The target is a thioredoxin-like fold domain-containing protein from Pseudomonadota.

Target sequence: MYAEKMNDKTMKLTLIGTGEPLLRLQKRLGCAATELGVTLQLDIEKDPGAVGLRYEQTPAVLAQGRCIVIGLPRTEEIVALLHALPETKAGAQE

Starting minibinder, 87 residues: NPNPSPRREEAIRRALINLRRMFHQLKRNGEATLENLRILLDELREFEEEAARRGFRSREIRELIREIREELREAIREAEKRERHSQ

Structure prediction before any mutation:
């Protein structure tokens, strides 16, 4: 029997919105996370104004203060977006 | 003997926990309508099918799915009862 050690990858995401579109987005995020083998910690903010968004920009997902999803993309698009998220980098800009 | 991916199994377990938390949030906010509950029940079925396709056989995942399904079905029955009384 072979067992690989699990990576401790946890992505903290904030979901913005309410209603059926938010429920569908939450599910698609879970599916994408399962595909990537990452664990999501989700916060939900019902009020888009609290994060500088308009209602028409929901549902939305923020990662590290940056909006990475607006609307309801397909799960495979979410996989690509999550996979492309940069890891924390040392802050050297030069 | 190949094993299912532990990372993906942990990820789906977390997704189920997040679905359960969403259900409780709907209840707290007065948003546990028949429409919303039926959406969550359908999403639970989709997670169950995903787990089966990936070969996740953990008793923990099966029991979690069963528990959430029972909670959703009870909430649906209560929501249906409320509609009958709204005459």
């Amino acid at each position: 029997m072979y067992a690989e050690k699990m990576n401790d990858k946890t992505m903290k995401l904030t979901l913005i919105g309410t209603g059926e579109p938010l429920l569908r987005l939450q599910k698609r995020l879970g599916c994408a996370a399962t595909e990537l083998g990452v664990t999501l910690q989700l916060d939900i903010e019902k009020d888009p104004g609290a994060v500088g968004l308009r209602y028409e920009q929901t549902p939305a997902v923020l990662a590290q203060g940056r909006c990475i999803v607006i609307g309801l993309p397909r799960t495979e698009e979410i996989v690509a977006l999550l996979h492309a998220l940069p890891e924390t980098k040392a802050g050297a800009q030069e | 003997n190949p094993n299912p991916s532990p990372r993906r199994e942990e990820a789906i377990r977390r997704a189920l926990i997040n679905l359960r938390r969403m259900f409780h949030q709907l209840k707290r906010n007065g948003e546990a309508t028949l429409e919303n509950l039926r959406i969550l029940l359908d999403e639970l079925r989709e997670f169950e099918e995903e787990a089966a396709r990936r070969g996740f056989r953990s008793r923990e995942i099966r029991e979690l799915i069963r528990e959430i399904r029972e909670e959703l079905r009870e909430a649906i029955r209560e929501a249906e009862k409320r509609e009958r009384h709204s005459q």

All structures here are computed, and every gain, loss or tie in binding is a prediction, not a measurement.

## Round 1: A15→R and E43→I

The template, meaning the best design so far, is initially the starting minibinder. Its A15, in helix 1, sits against target G30, and E43, in helix 2, against target K27. When A15→R and E43→I are modeled together, the complex is greatly destabilized.

No reliable binding mode emerges. Arginine may not fit where alanine meets a glycine, and isoleucine removes a negative charge beside a lysine, but either could be responsible.

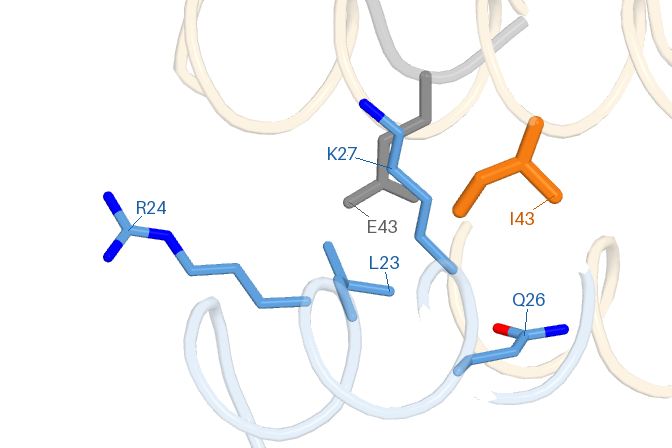
E43→I near target L23, R24, Q26 and K27, with the old side chain gray, the new one orange and target residues blue. In every panel, a dashed line is a polar contact in that particular model; the text goes by what most predictions agree on, which may be fewer bonds.

## Round 2: E46→K and F47→L

In binder helix 2, E46 forms a salt bridge with target K27, while F47 lies over target K27 and G30. Under E46→K and F47→L, the interface is predicted to become much weaker.

The variant cannot be placed with confidence. Lysine facing lysine and the loss of an aromatic ring are both plausible causes.

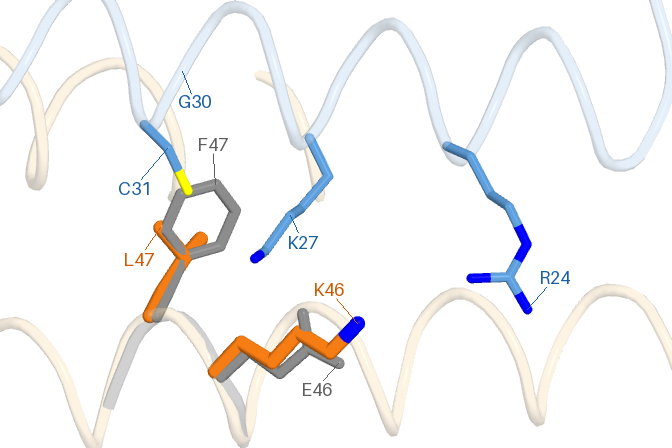
E46→K and F47→L, overlaid on the template's pose, near target R24, K27, G30 and C31.

## Round 3: E46→Q

One change is made to the binder: E46→Q, at the salt bridge to target K27. The computed outcome is a steep decline in binding.

Its docking is uncertain. Glutamine keeps roughly glutamate's shape without the charge, suggesting that a side chain this size needs the electrostatic attraction.

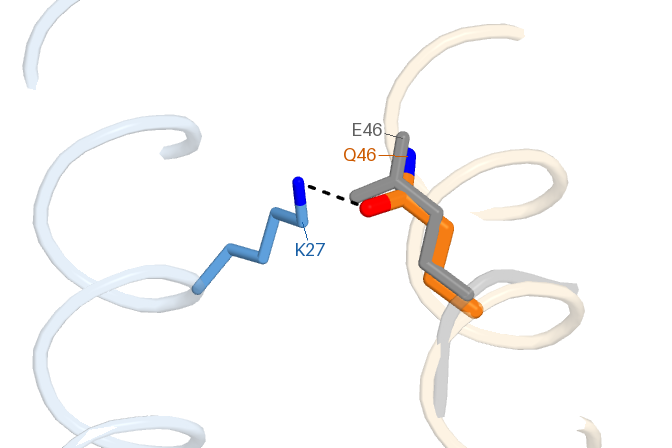
E46→Q beside target K27.

## Round 4: E46→W

Tryptophan now replaces the same glutamate opposite target K27. For the E46→W variant, predicted affinity stays about level, and the template is kept.

W46 rests against target K27 and C31, while binder A15 loses its contact with target G30. The broad ring may make up for the salt bridge through packing, which glutamine could not supply.

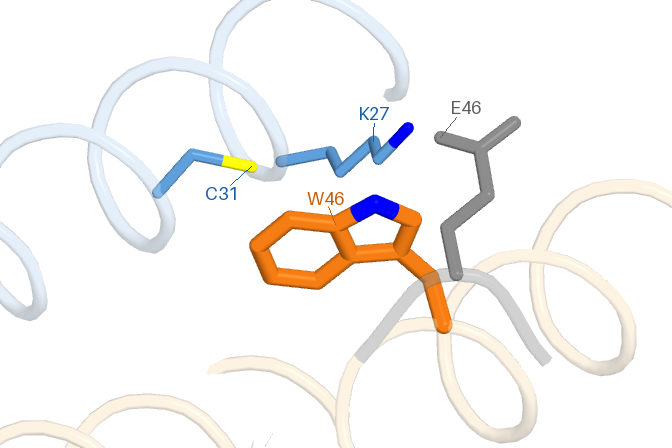
E46→W with target K27 and C31.

## Round 5: E35→I and R54→E

In binder helix 2, E35 sits near the like-charged target E20, and R54 touches target T34 and pairs with target E35. With the template as the baseline, E35→I plus R54→E sharply lowers predicted affinity.

The model finds no dependable pose. Any relief near target E20 may be outweighed by turning the other salt bridge into a repulsion.

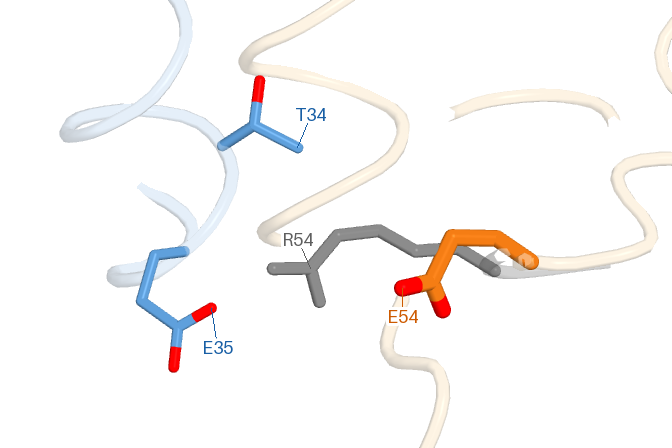
R54→E, overlaid on the template's pose, near target T34 and E35.

## Round 6: N36→V and F47→G

Binder N36 leans on target L23, and F47 covers target K27 and G30. When N36→V and F47→G are modeled, the complex is strongly destabilized.

No clear arrangement results. Glycine removes the ring and favors helix poorly, though valine, also a weak helix former, could share the blame.

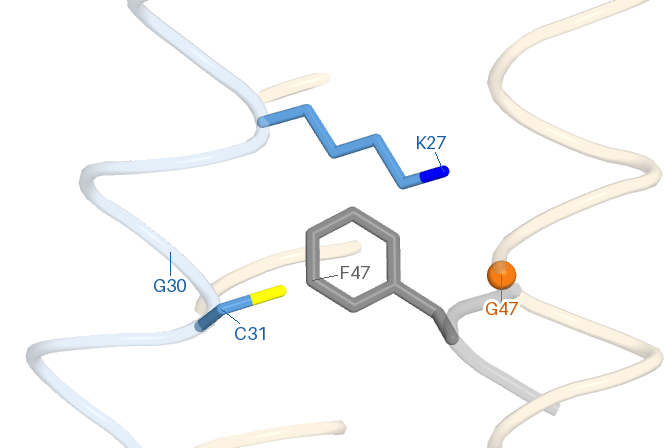
F47→G near target K27, G30 and C31.

## Round 7: F56→L

F56, in a binder loop, only grazes target T34. Under F56→L, the interface is expected to become weaker.

The pose becomes uncertain, which so faint a contact hardly explains. Perhaps the ring supports the binder's own fold.

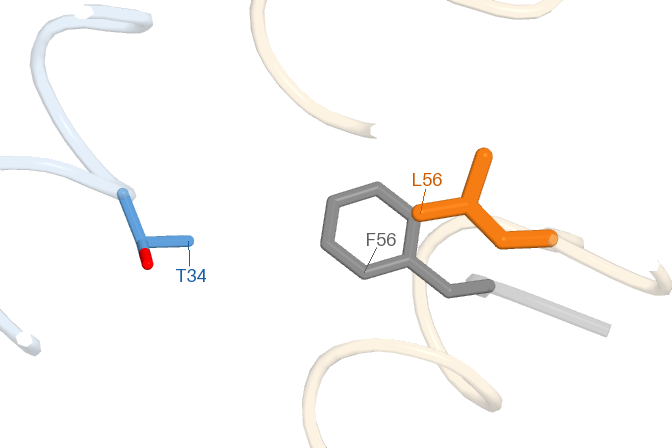
F56→L beside target T34.

## Round 8: R7→M

The substitution is R7→M, early in binder helix 1, where arginine touches target M6 and G37. The predicted outcome is a decline in binding.

There is no trustworthy pose to inspect. A long, nonpolar side chain may suit this edge poorly, but the contacts do not settle it.

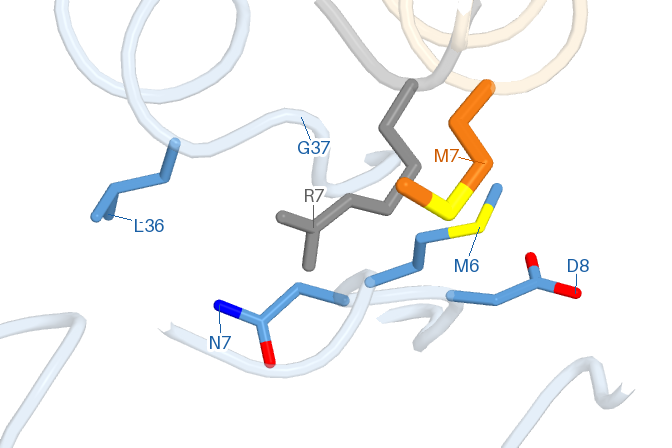
R7→M near target M6, N7, D8, L36 and G37.

## Round 9: L26→E

Binder L26, in helix 1, meets target L23. For the L26→E variant, predicted affinity falls steeply.

The binder has no well-defined placement. Target L23 is also surrounded by binder M22, N36, I39 and L40, so glutamate probably pays heavily for losing water in a mostly hydrophobic cluster.

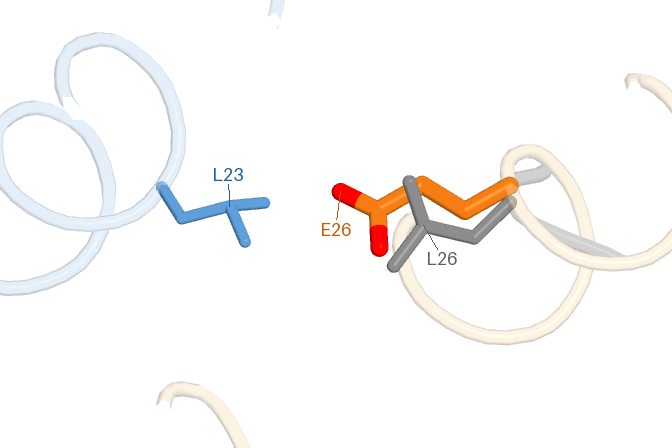
L26→E, overlaid on the template's pose, beside target L23.

## Round 10: E31→D and R54→Q

Binder loop residue E31 forms a salt bridge with target K46, and R54 forms one with target E35 while touching target T34. Against the template, E31→D plus R54→Q greatly lowers computed affinity.

Docking is again unresolved. Aspartate may be too short, and glutamine lacks the charge. Both variants that replace R54 fare badly, but neither isolates it.

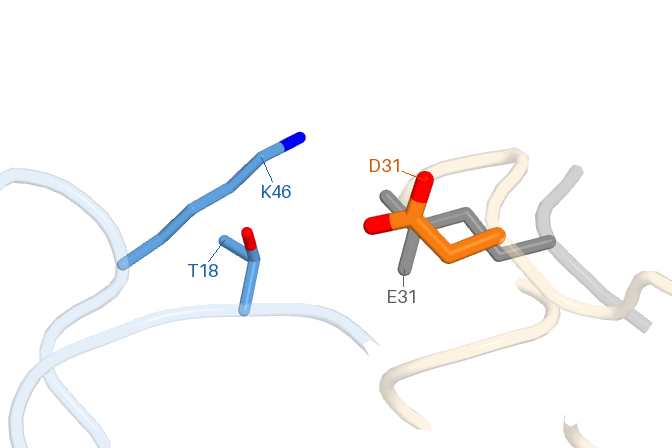
E31→D near target T18 and K46.

## Round 11: F56→K

Lysine is next at the loop position where binder F56 brushes target T34. When F56→K is modeled, the complex is severely destabilized.

No convincing pose appears. Lysine does worse than leucine, consistent with a hydrophobic role within the binder, though this remains an inference.

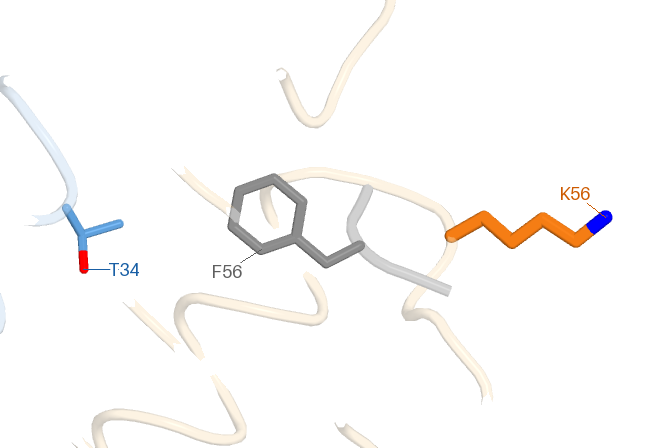
F56→K, overlaid on the template's pose, beside target T34.

## Round 12: D42→E

D42, in binder helix 2, has no lasting contact with the target. Under D42→E, the interface is predicted to become stronger, and this variant becomes the template.

E42 makes no lasting contact either. Glutamate favors helices more than aspartate, so it may steady the helix carrying I39, E43 and E46.

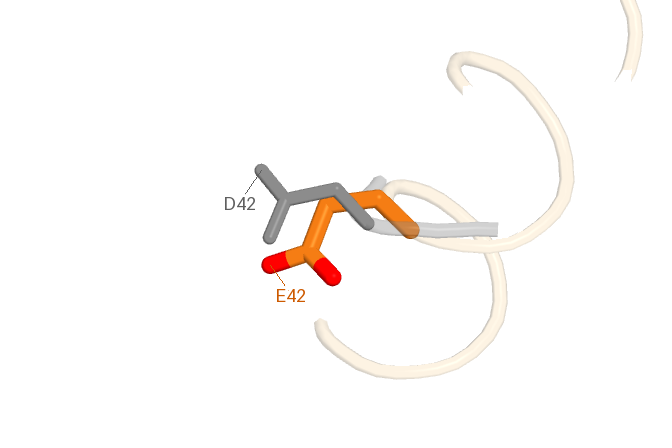
D42→E, with no target residue close enough to draw.

## Round 13: I39→H

The binder receives I39→H in helix 2, where isoleucine nestles against target E20 and L23. The modeled outcome is a large decline in binding.

The variant lacks a reliable pose. A flat, polar ring is probably a poor match for the surface around target L23.

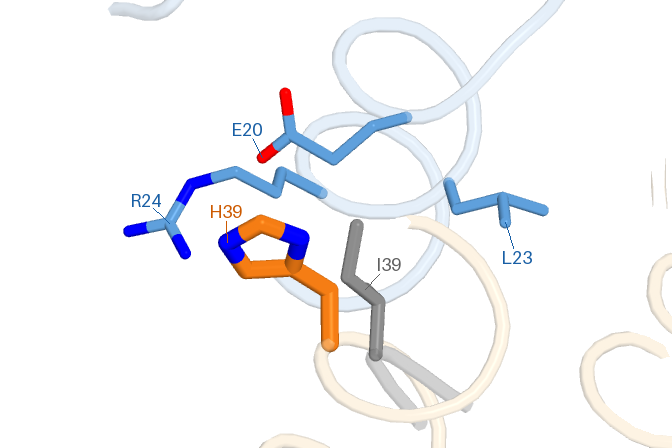
I39→H near target E20, L23 and R24.

## Round 14: I39→L

Leucine now replaces the same isoleucine against target E20 and L23. For the I39→L variant, predicted affinity drops sharply.

Its placement is also uncertain. Leucine matches isoleucine in size and hydrophobicity but branches farther from the backbone, so shape seems to matter here.

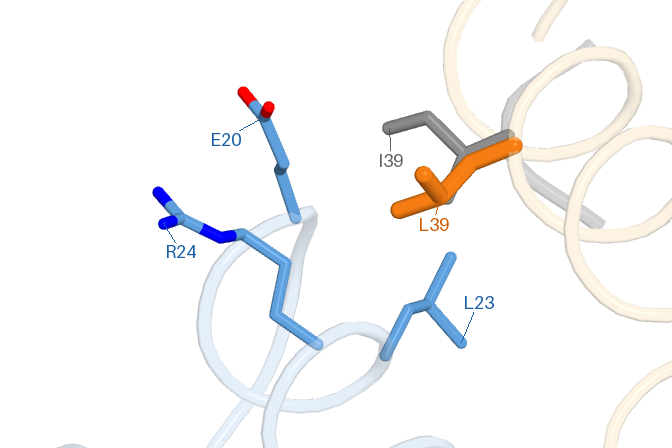
I39→L near target E20, L23 and R24.

## Round 15: P6→R and E10→R

Near the start of binder helix 1, P6 has no persistent target contact and E10 only skims target T39. Relative to the template, P6→R plus E10→R greatly raises predicted affinity, and both are carried forward.

R6 still has no persistent contact, and R10 still only skims target T39, so the contacts do not explain the gain. Altered helix geometry or added positive charge might contribute.

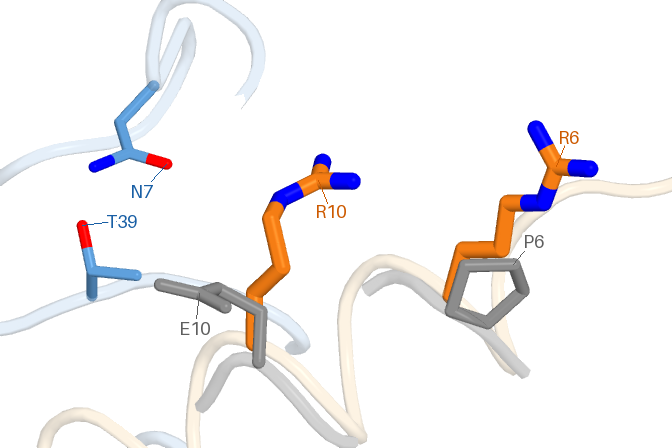
P6→R and E10→R, with target N7 and T39.

## Round 16: R21→D and M22→P

In binder helix 1, R21 hydrogen-bonds to the backbone of target L42, and M22 lies among target L22, L23, Q26 and I44. When R21→D and M22→P are modeled, the complex is heavily destabilized.

No credible pose remains. Proline likely disrupts the helix, and aspartate cannot replace arginine as a hydrogen-bond donor. Their effects cannot be separated.

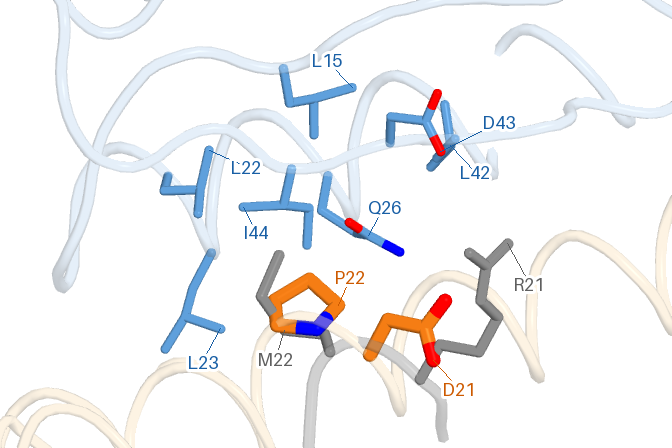
R21→D and M22→P near target L15, L22, L23, Q26, L42, D43 and I44.

## Round 17: R7→A and R14→Q

In binder helix 1, R7 now touches target G37, and R14 touches target T39 and L40. Under R7→A and R14→Q, the interface is expected to become stronger, and both join the template.

A7 retains the contact with target G37, and Q14 keeps only target T39. With R6 and R10 nearby, shedding two arginines may ease charge crowding. Position 7 may also prefer alanine's small size to methionine's length, but neither substitution is tested alone.

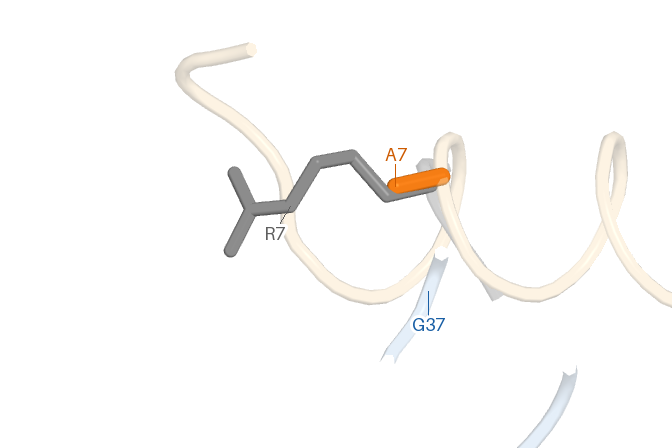
R7→A beside target G37.

## Round 18: N3→E

The change is N3→E, in the binder's N-terminal loop, where asparagine has no sustained target contact. The predicted outcome is essentially no change in binding, so N3 stays.

E3 likewise makes no sustained contact, which may explain the tolerance. Elsewhere, binder I39 gains a contact with target R24 without evident benefit.

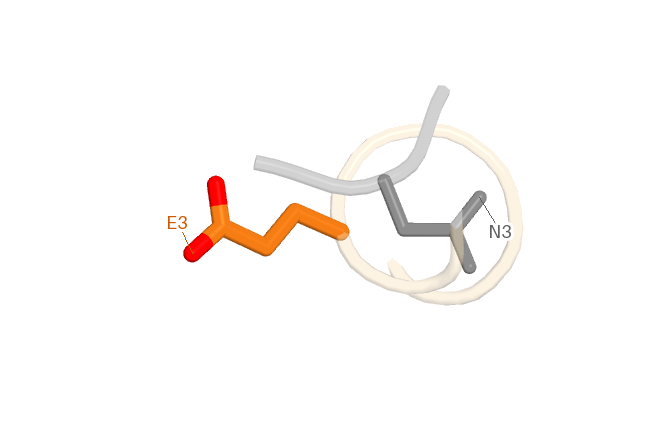
N3→E, with no target residue near enough to show.

## Round 19: M22→T

Binder M22 reaches target L22, L23, Q26 and I44. For the M22→T variant, predicted affinity remains about level, and the template stands.

T22 gives up the target leucines, keeps target I44 and hydrogen-bonds to target Q26. That bond may offset the lost packing, and unlike proline, threonine retains the backbone NH that a helix needs.

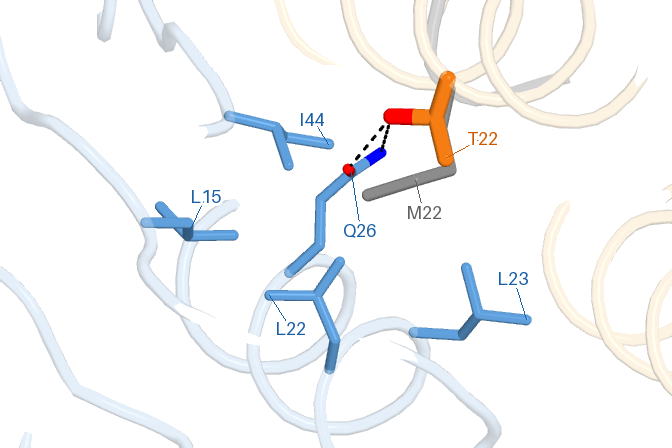
M22→T near target L15, L22, L23, Q26 and I44.

## The resulting design

The best design carries P6→R, R7→A, E10→R, R14→Q and D42→E. It is predicted to bind far better than the starting minibinder, with a confidently modeled interface.

Final sequence: NPNPSRARERAIRQALINLRRMFHQLKRNGEATLENLRILLEELREFEEEAARRGFRSREIRELIREIREELREAIREAEKRERHSQ

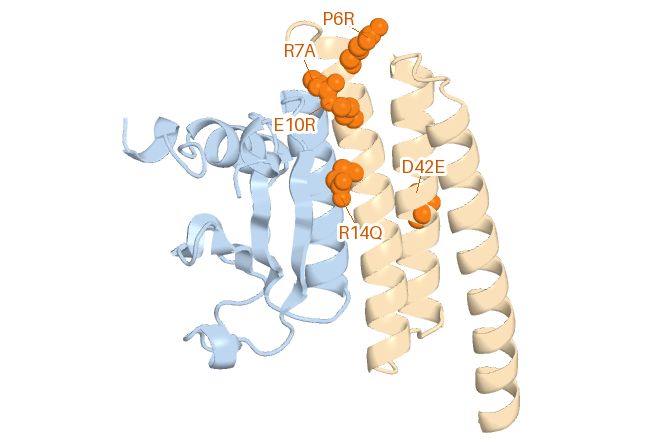
The final complex, with the target pale blue, the binder pale orange and side chains that differ from the start as orange spheres.

## What the target wants

The predictions favor a mostly hydrophobic cluster around target L23, built from binder M22, L26, N36, I39 and L40. Keep position 26 nonpolar and position 39 isoleucine, while position 22 tolerates threonine. At target K27, they favor glutamate or tryptophan at binder 46 over glutamine.

The favored design also keeps small A15 and aromatic F47 against target G30, E43 beside target K27, and salt bridges from binder E31 to target K46 and binder R54 to target E35. Binder N18 and R21 hydrogen-bond to the target's strand backbone at L40 and L42, with R21 also pairing with target D43. Support for these positions comes only from paired substitutions or modeled contacts.

The predictions argue against burying charge, facing like charges across existing salt bridges, placing proline or glycine mid-helix, and replacing binder F56. The predicted gains come from the margins: glutamate at binder 42, arginines at 6 and 10 together, and the smaller, neutral pair of A7 and Q14.